The target was a bacterial cyclic nucleotide-binding domain-containing protein: MVSPEILRRYPFYSFMDHDQLREVAMITDEIKYKKDQVLFNTDEKADACFLLMEGSVDLHYVVDEHDPSLRKEFIVGTINPGELLGISAFVEPHIYTATAIVVNDSRLLKMDAVALRDLSRQDPGLNLGFQTVAVKATMERLHATRVQLAAAKSPE

The starting binder was a nanobody: QVQLVESGGGLVQPGGSLRLSCAASGFTFRFNYMTWVRQAPGKGPEWIATISGSGSTEYDDSTKGRFTISRDNAKNTLYLQMTSLKPEDTALYYCAKIKAGSSYYSLNDFDYRGPGTQVTVSS

Structure prediction before any mutation:
């Protein structure tokens, strides 16, 4: 549990009224992570959603070619302070689609995603806010992926 | 599905050496912190060492200097090199994957372990 006033520093929480913010603060912890720690793995249940307070996190997309021995991995983006990660928490089937690796010692807000989904079922306004943020984050990541694809097709 | 399989245990005389291996599959081995744990008969599990995906290590004081944790990310294999073995090192040794999102390296913070390999140090 954290103070609701800590949450107000970050845009993700800005759509919430006082009661919503208090409920979310009760299911949120501030956690320090060391370099190289894994926050979540691809294909795991999305039981947590994170917001980066300080430090840096890379999202890795692991592509399994037709032969598992040819498994490949890409960094699909770097998460900066103020940004959300683990948006699969809000999107069916609630399975992570990337692996999040801490790049240097970092501080994150860790939200209990099972509890977040329970709150959203009880509060349509909160649910709409979560879904809006998830769509925005998805569109930003799609754009970043398209940029990487264009660069990969460069003759250089 | 995650699988961890240890090998390399056996009977060894005091002062001897063994190298344990742990073959990993079902997850992206190179990203995840890995650990060695041992459990002697009638005792609780005892943490030995932990290694990050990039190779940073931490050791319990009781085995520091005699045991070395290492990994080969290309082969998805974790190792424990044990030297100067003593009878009190007799235990079941198993590798474990640290749970993603865990804030602390404790015996309760791993989500998968192997069945272990027995190390017996006896005359």
């Amino acid at each position: 549990m954290v103070s609701p006033e800590i949450l107000r520093r970050y845009p993700f929480y800005s759509f919430m009224d006082h009661d919503q913010l208090r409920e979310v603060a009760m299911i949120t912890d501030e956690i320090k992570y060391k370099k190289d720690q894994v926050l979540f793995n691809t294909d795991e249940k999305a039981d947590a959603c994170f917001l980066l307070m300080e430090g840096s996190v890379d999202l890795h997309y692991v592509v399994d070619e037709h032969d598992p021995s040819l498994r490949k991995e890409f960094i699909v983006g770097t998460i900066n302070p103020g940004e959300l990660l683990g948006i699969s928490a809000f999107v069916e089937p609630h399975i992570y689609t990337a692996t999040a690796i801490v790049v240097n010692d970092s501080r994150l807000l860790k939200m209990d995603a099972v509890a977040l989904r329970d709150l959203s079922r009880q509060d349509p306004g909160l649910n709409l806010g979560f879904q809006t943020v998830a769509v925005k984050a998805t569109m930003e990541r799609l754009h970043a992926t398209r940029v990487q694809l264009a660069a990969a097709k460069s003759p250089e | 599905q995650v699988q961890l399989v240890e090998s390399g245990g056996g009977l060894v005389q005091p002062g001897g050496s063994l190298r344990l291996s742990c073959a990993a599959s079902g997850f992206t081995f190179r990203f995840n912190y890995m650990t060695w744990v041992r459990q002697a008969p009638g005792k609780g599990p005892e943490w030995i060492a932990t290694i990050s995906g990039s190779g940073s290590t931490e050791y319990d004081d009781s085995t520091k200097g005699r045991f070395t944790i290492s990994r080969d990310n290309a082969k998805n294999t974790l190792y424990l090199q044990m030297t100067s073995l003593k009878p009190e090192d007799t235990a079941l040794y198993y590798c474990a994957k640290i749970k993603a999102g865990s804030s602390y390296y404790s015996l309760n913070d791993f989500d998968y372990r192997g069945p272990g390999t027995q190390v017996t140090v006896s005359s």

Residues are numbered sequentially along each chain, not by an antibody scheme. The site centred on a target loop that includes Lys34, Asp36, Gln37 and Val38, together with neighbouring strands. The binder's CDR1 reached the strands around target Glu73 and Ile101, CDR2 met the loop's charged residues, and CDR3 lay along its backbone.

All structures and outcomes here were computed, with each verdict resting on a predicted interface rather than an experiment. Each mutant was made from and compared with the working design, the best sequence up to that point.

F31Y with S52R was expected to reduce affinity sharply. Binder Phe31 had rested against target His60, Glu73, Thr99 and Ile101, while binder Ser52 hydrogen-bonded to target Asp36. The mutant could not be placed reliably. An added hydroxyl or a much longer side chain may have fitted poorly, even with arginine's charge complementing aspartate.

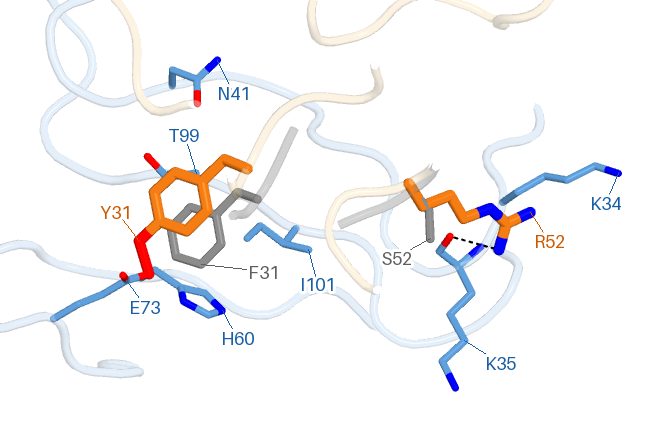
F31Y and S52R, with old side chains gray, new ones orange and target residues, including Lys35, His60 and Ile101, blue. Only one of the repeated predictions is pictured each time, with dashes for its possible hydrogen bonds; a bond that most other predictions lack is treated as absent in the text.

Pairing A100V with G101F also brought a large predicted loss of affinity. Binder Ala100 had touched target Val38, and the backbone of binder Gly101 had hydrogen-bonded to target Tyr33, Val38, Leu39 and Lys110. No dependable complex emerged, suggesting that so close an approach left little room for bulk.

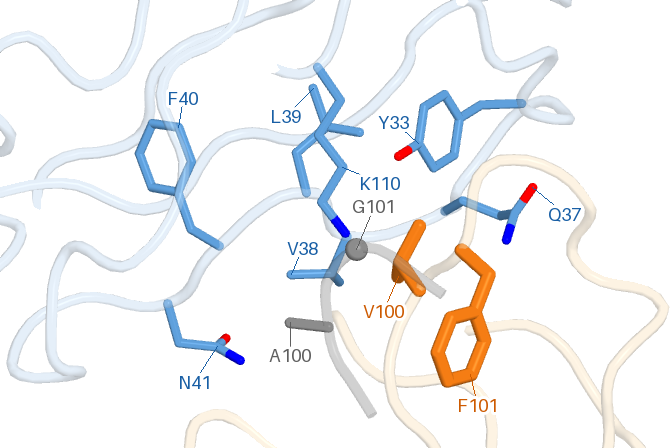
G101F and A100V laid onto the earlier pose, near target Val38, Leu39 and Lys110.

Together, F31H, A100V, S102K and Y105S were expected to reduce affinity greatly. They altered the binder's packing on the strands and on target Val38, plus two positions contacting target Gln37. With the binding mode uncertain, no single mutation could be blamed.

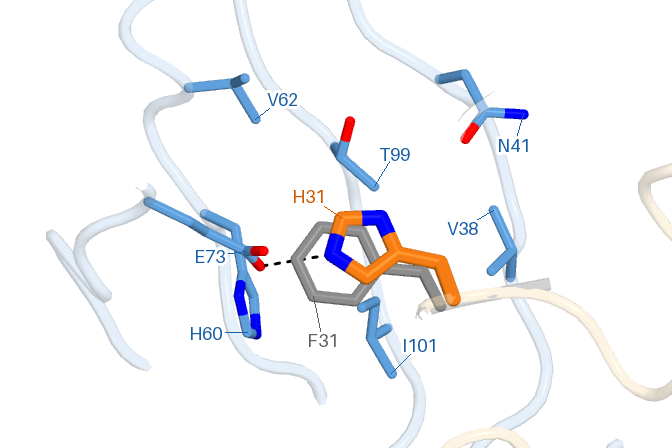
F31H beside target His60, Glu73, Thr99 and Ile101.

For N32Y, S52K, G101D and Y105S, predicted affinity fell steeply. Binder Asn32 had only grazed target Val38 and Asn41, but the other three had engaged the target loop more fully. Replacing glycine with a charged side chain may have disturbed the backbone pairing, though there was no trustworthy pose to confirm it.

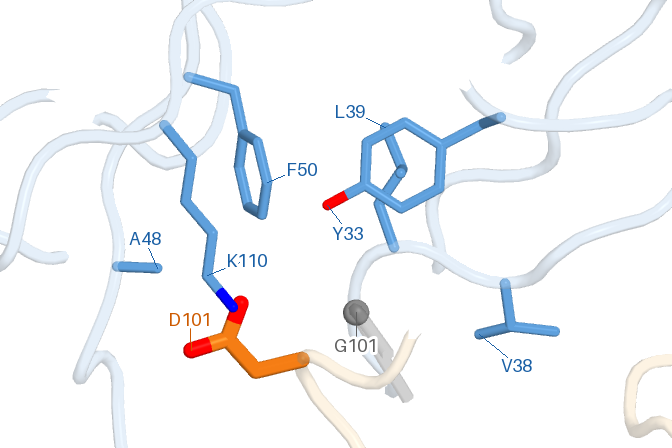
G101D laid onto the earlier pose, near target Tyr33, Leu39 and Lys110.

The mutant carrying T28E and F31S was expected to reduce affinity. Binder Thr28 had lacked a steady partner, and Glu28 gained a salt bridge to target Arg71. Binder Ser31, however, merely brushed target Asp36, Val38 and Ile101. The new charge pair apparently could not repay the lost aromatic packing.

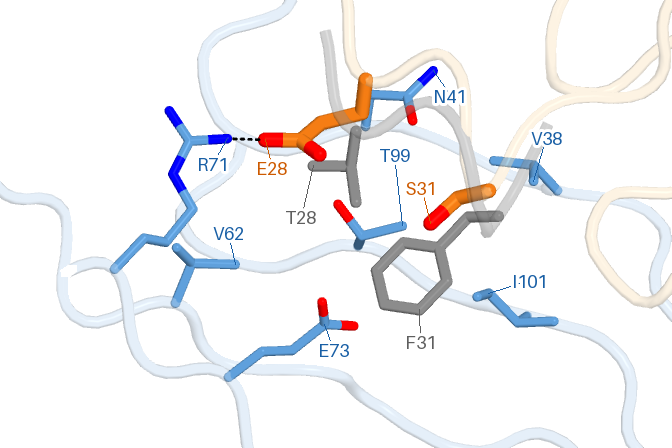
F31S and T28E with target Arg71, Glu73 and Ile101.

T28I with Y105L was expected to enhance affinity, and this mutant became the working design. Binder Ile28 now packed against target Val62, a natural match of branched hydrophobic side chains. Binder Tyr105 had leaned on target Gln37, whereas Leu105 only skimmed target Lys34. The new packing was a plausible source of the gain, but neither mutation was tested alone.

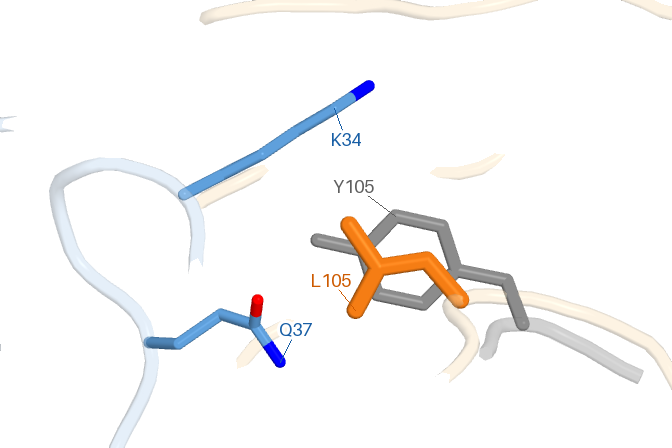
Y105L beside target Lys34 and Gln37.

Adding N32Y and S54R was expected to reduce affinity severely. Binder Ser54 had hydrogen-bonded to target Asp36, and binder Asn32 had lain just within reach of target Val38 and Asn41. Both replacements were much larger, so crowding might explain why no convincing complex formed.

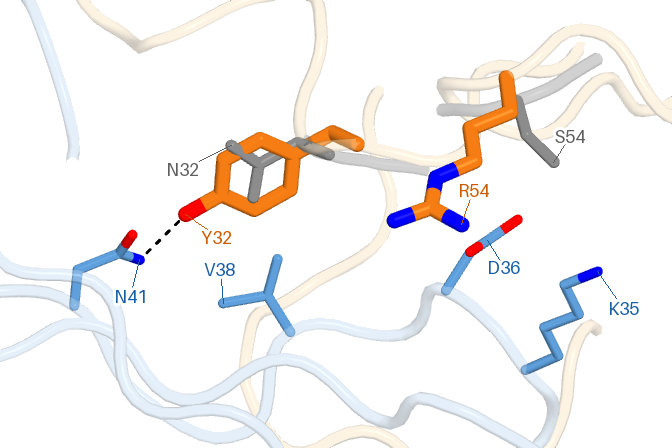
S54R and N32Y with target Asp36, Val38 and Asn41.

The combination of S102A, Y104D, D109N and F110L was expected to enhance affinity, and all four were carried forward. Binder Ala102 kept serine's hydrogen bond to target Gln37, which ran through the backbone and needed no hydroxyl. The other three positions had no steady target contact before or after. Elsewhere, binder Ile28 gained packing against target Glu65, but the contacts did not clearly explain the improvement.

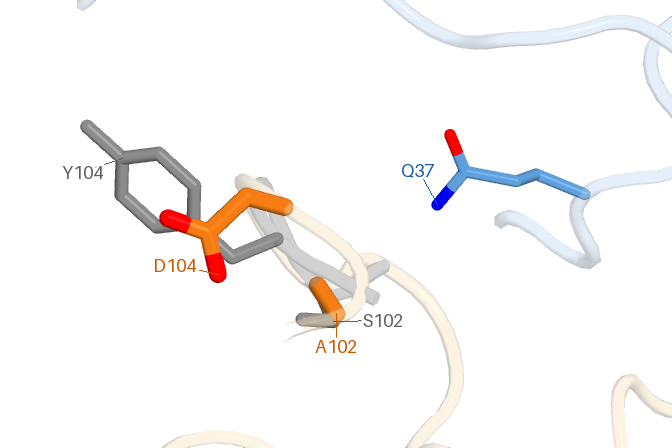
S102A and Y104D with target Gln37.

With A100V and G101Y, predicted affinity dropped far below that of the working design. Binder Ala100 had nestled against target Val38 and Phe40, next to the backbone bonds of binder Gly101. As with the earlier valine and phenylalanine pair, the pose became unreliable, again suggesting a need for small residues.

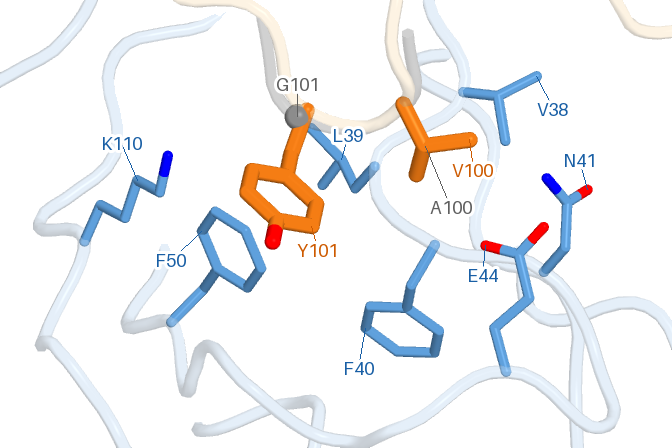
G101Y and A100V among target Val38, Leu39, Phe40 and Lys110.

R30S, G53P, E58Y and L105Y were expected to reduce affinity heavily. They removed two salt bridges, from binder Arg30 to target Glu73 and from binder Glu58 to target Lys34. Proline may also have strained CDR2 near target Asp36, while tyrosine replaced a leucine that by now rested on target Gln37. No credible pose was available to separate these effects.

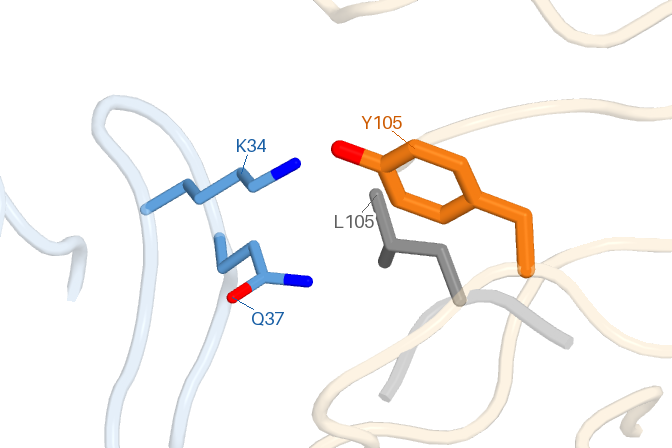
L105Y beside target Lys34 and Gln37.

Introducing I28T, F31K, N32H and L105S caused a large fall in expected affinity. Binder Ile28 and Phe31 had covered the target surface around Val62 and Ile101, and binder Leu105 had met target Gln37. Polar or charged replacements probably gave up that packing, though the mutant's own contacts could not be resolved.

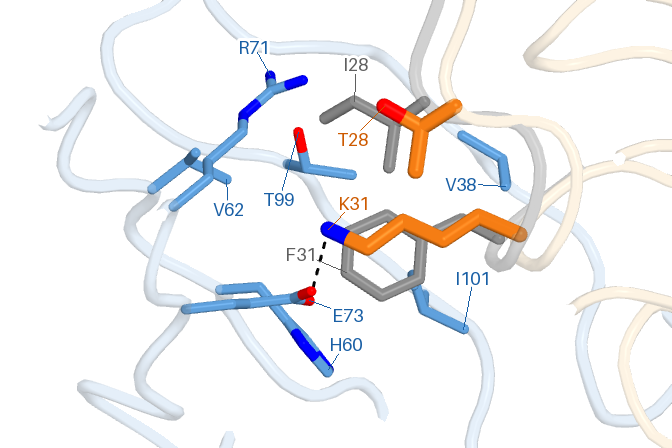
F31K and I28T with target His60, Val62, Glu73 and Ile101.

S54G with K97N left predicted affinity about the same, so the working design stayed. Binder Gly54 still hydrogen-bonded to target Asp36, now through its backbone, which may explain why serine was dispensable. Binder position 97 lost only a faint contact with target Asn41. Elsewhere, binder Leu105 gained packing against target Lys34, and binder Ile28 lost it with target Glu65.

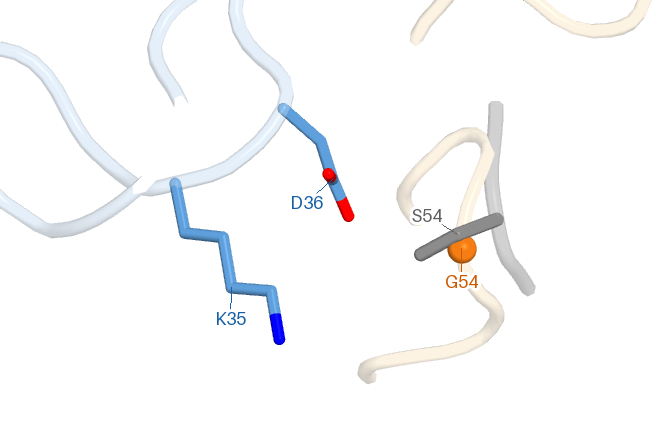
S54G beside target Lys35 and Asp36.

The set R30G, N32S, E58Q and S103T was expected to reduce affinity drastically. Binder Ser103 had packed against target Ile31, and binder Asn32 had made only light contact. The mutant had no reliable placement. It again lacked the charges that paired with target Glu73 and Lys34, a likely but unproven cause.

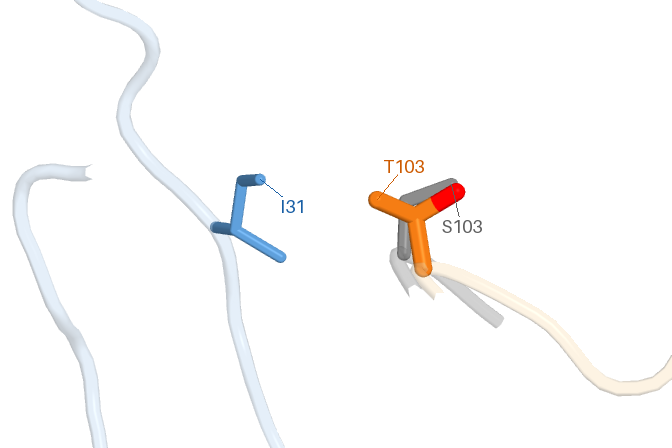
S103T beside target Ile31.

After I28T and L105F, expected affinity was essentially unchanged, and neither mutation was kept. Binder Thr28 gave up packing on target Val62 and Glu65 for a glancing contact with Arg71. Binder Phe105 covered target Lys34 as well as Gln37, so a gain in one place may have offset a loss in another.

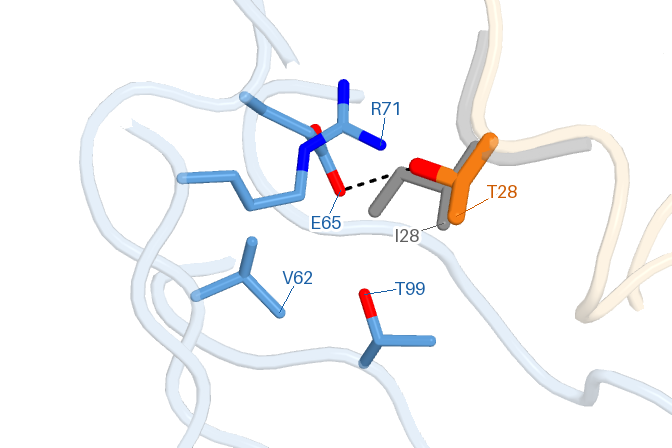
I28T with target Val62, Glu65 and Arg71.

E58D, A102S, D104Y and L105Y were expected to reduce affinity by a wide margin. Binder Asp58 kept the charge but lost the salt bridge to target Lys34, presumably because it was too short. The other mutations restored starting residues, yet each only grazed target Gln37, whose backbone hydrogen-bond partner shifted from binder position 102 to Ser103. Both the lost bridge and the rearranged CDR3 contacts may have contributed.

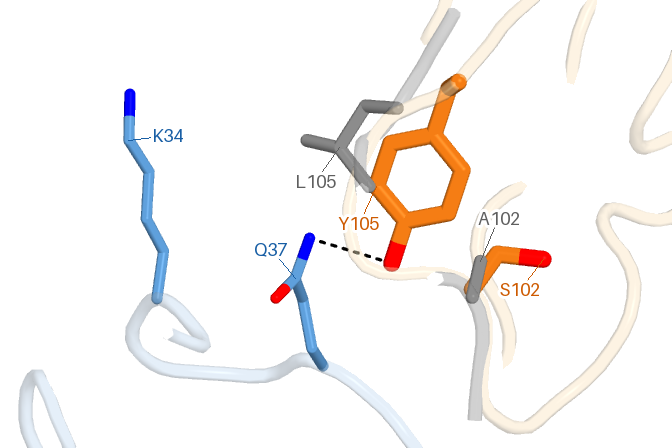
A102S and L105Y with target Lys34 and Gln37.

For S52N with S54V, the prediction was reduced affinity. Both binder serines had hydrogen-bonded to target Asp36. Binder Asn52 scarcely reached it, and Val54 offered only nonpolar packing, a poor substitute beside a carboxylate. Binder Tyr33 also lost its bond to the backbone of target Lys35. New contacts, including a salt bridge from binder Lys97 to target Glu44, apparently did not compensate.

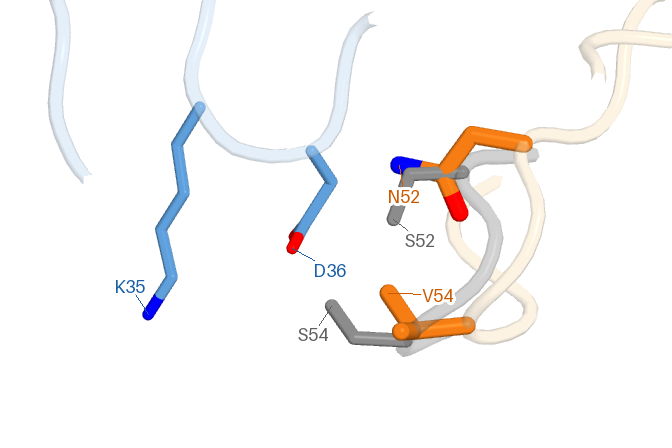
S54V and S52N beside target Lys35 and Asp36.

E58D with A100G was expected to reduce affinity. Binder Asp58 again missed target Lys34, and binder Gly100 traded alanine's packing on target Val38 and Phe40 for light contact with Val38 and Leu39. Each mutation removed just one carbon, and either could have caused the decline.

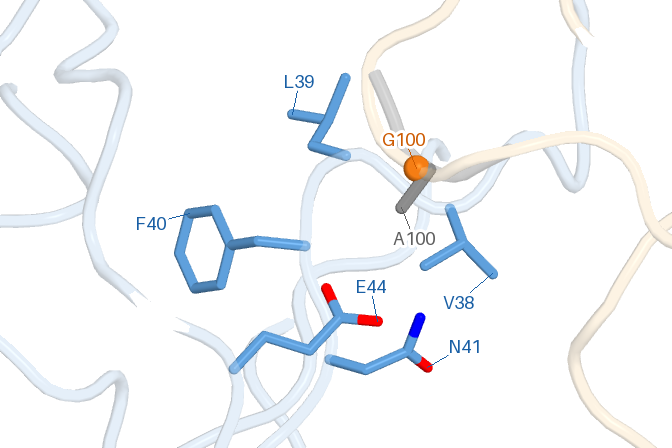
A100G with target Val38, Leu39 and Phe40.

The best design overall carried T28I, S102A, Y104D, Y105L, D109N and F110L: QVQLVESGGGLVQPGGSLRLSCAASGFIFRFNYMTWVRQAPGKGPEWIATISGSGSTEYDDSTKGRFTISRDNAKNTLYLQMTSLKPEDTALYYCAKIKAGASDLSLNNLDYRGPGTQVTVSS

It was expected to bind far better than the starting nanobody, although its modelled interface was only moderately confident.

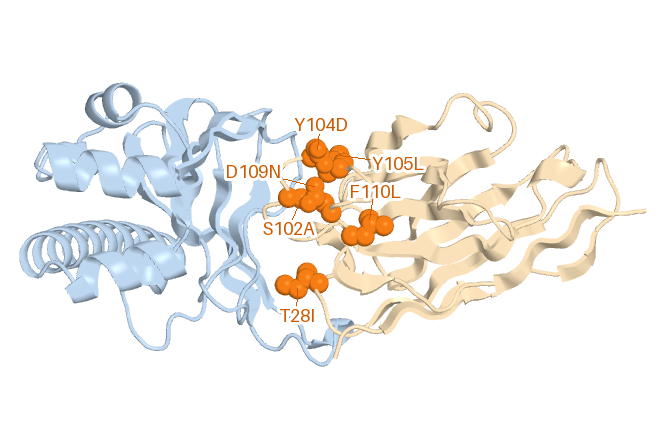
The final complex, with the target pale blue, the binder pale orange and side chains that differ from the start as orange spheres.

The predictions favored a binder with hydrophobic packing on the target's strands: an aromatic Phe31 over target His60, Thr99 and Ile101, probably helped by Ile28 on target Val62. They also favored keeping binder Arg30 opposite target Glu73 and Glu58, with its full reach, opposite target Lys34. Target Asp36 was best served by small hydrogen-bonding partners, with serine at binder position 52 and serine or glycine at 54. In CDR3, the preferred arrangement was Ala100 against target Val38 and Phe40, Gly101 paired with the target backbone, and Ala102 bonded to target Gln37, with leucine or phenylalanine at binder position 105.

Because the mutations came in groups, these preferences remain inferences. On that evidence, the predictions argued against bulk at binder positions 52, 54, 100 and 101, polar replacements for Phe31, and removing either salt bridge.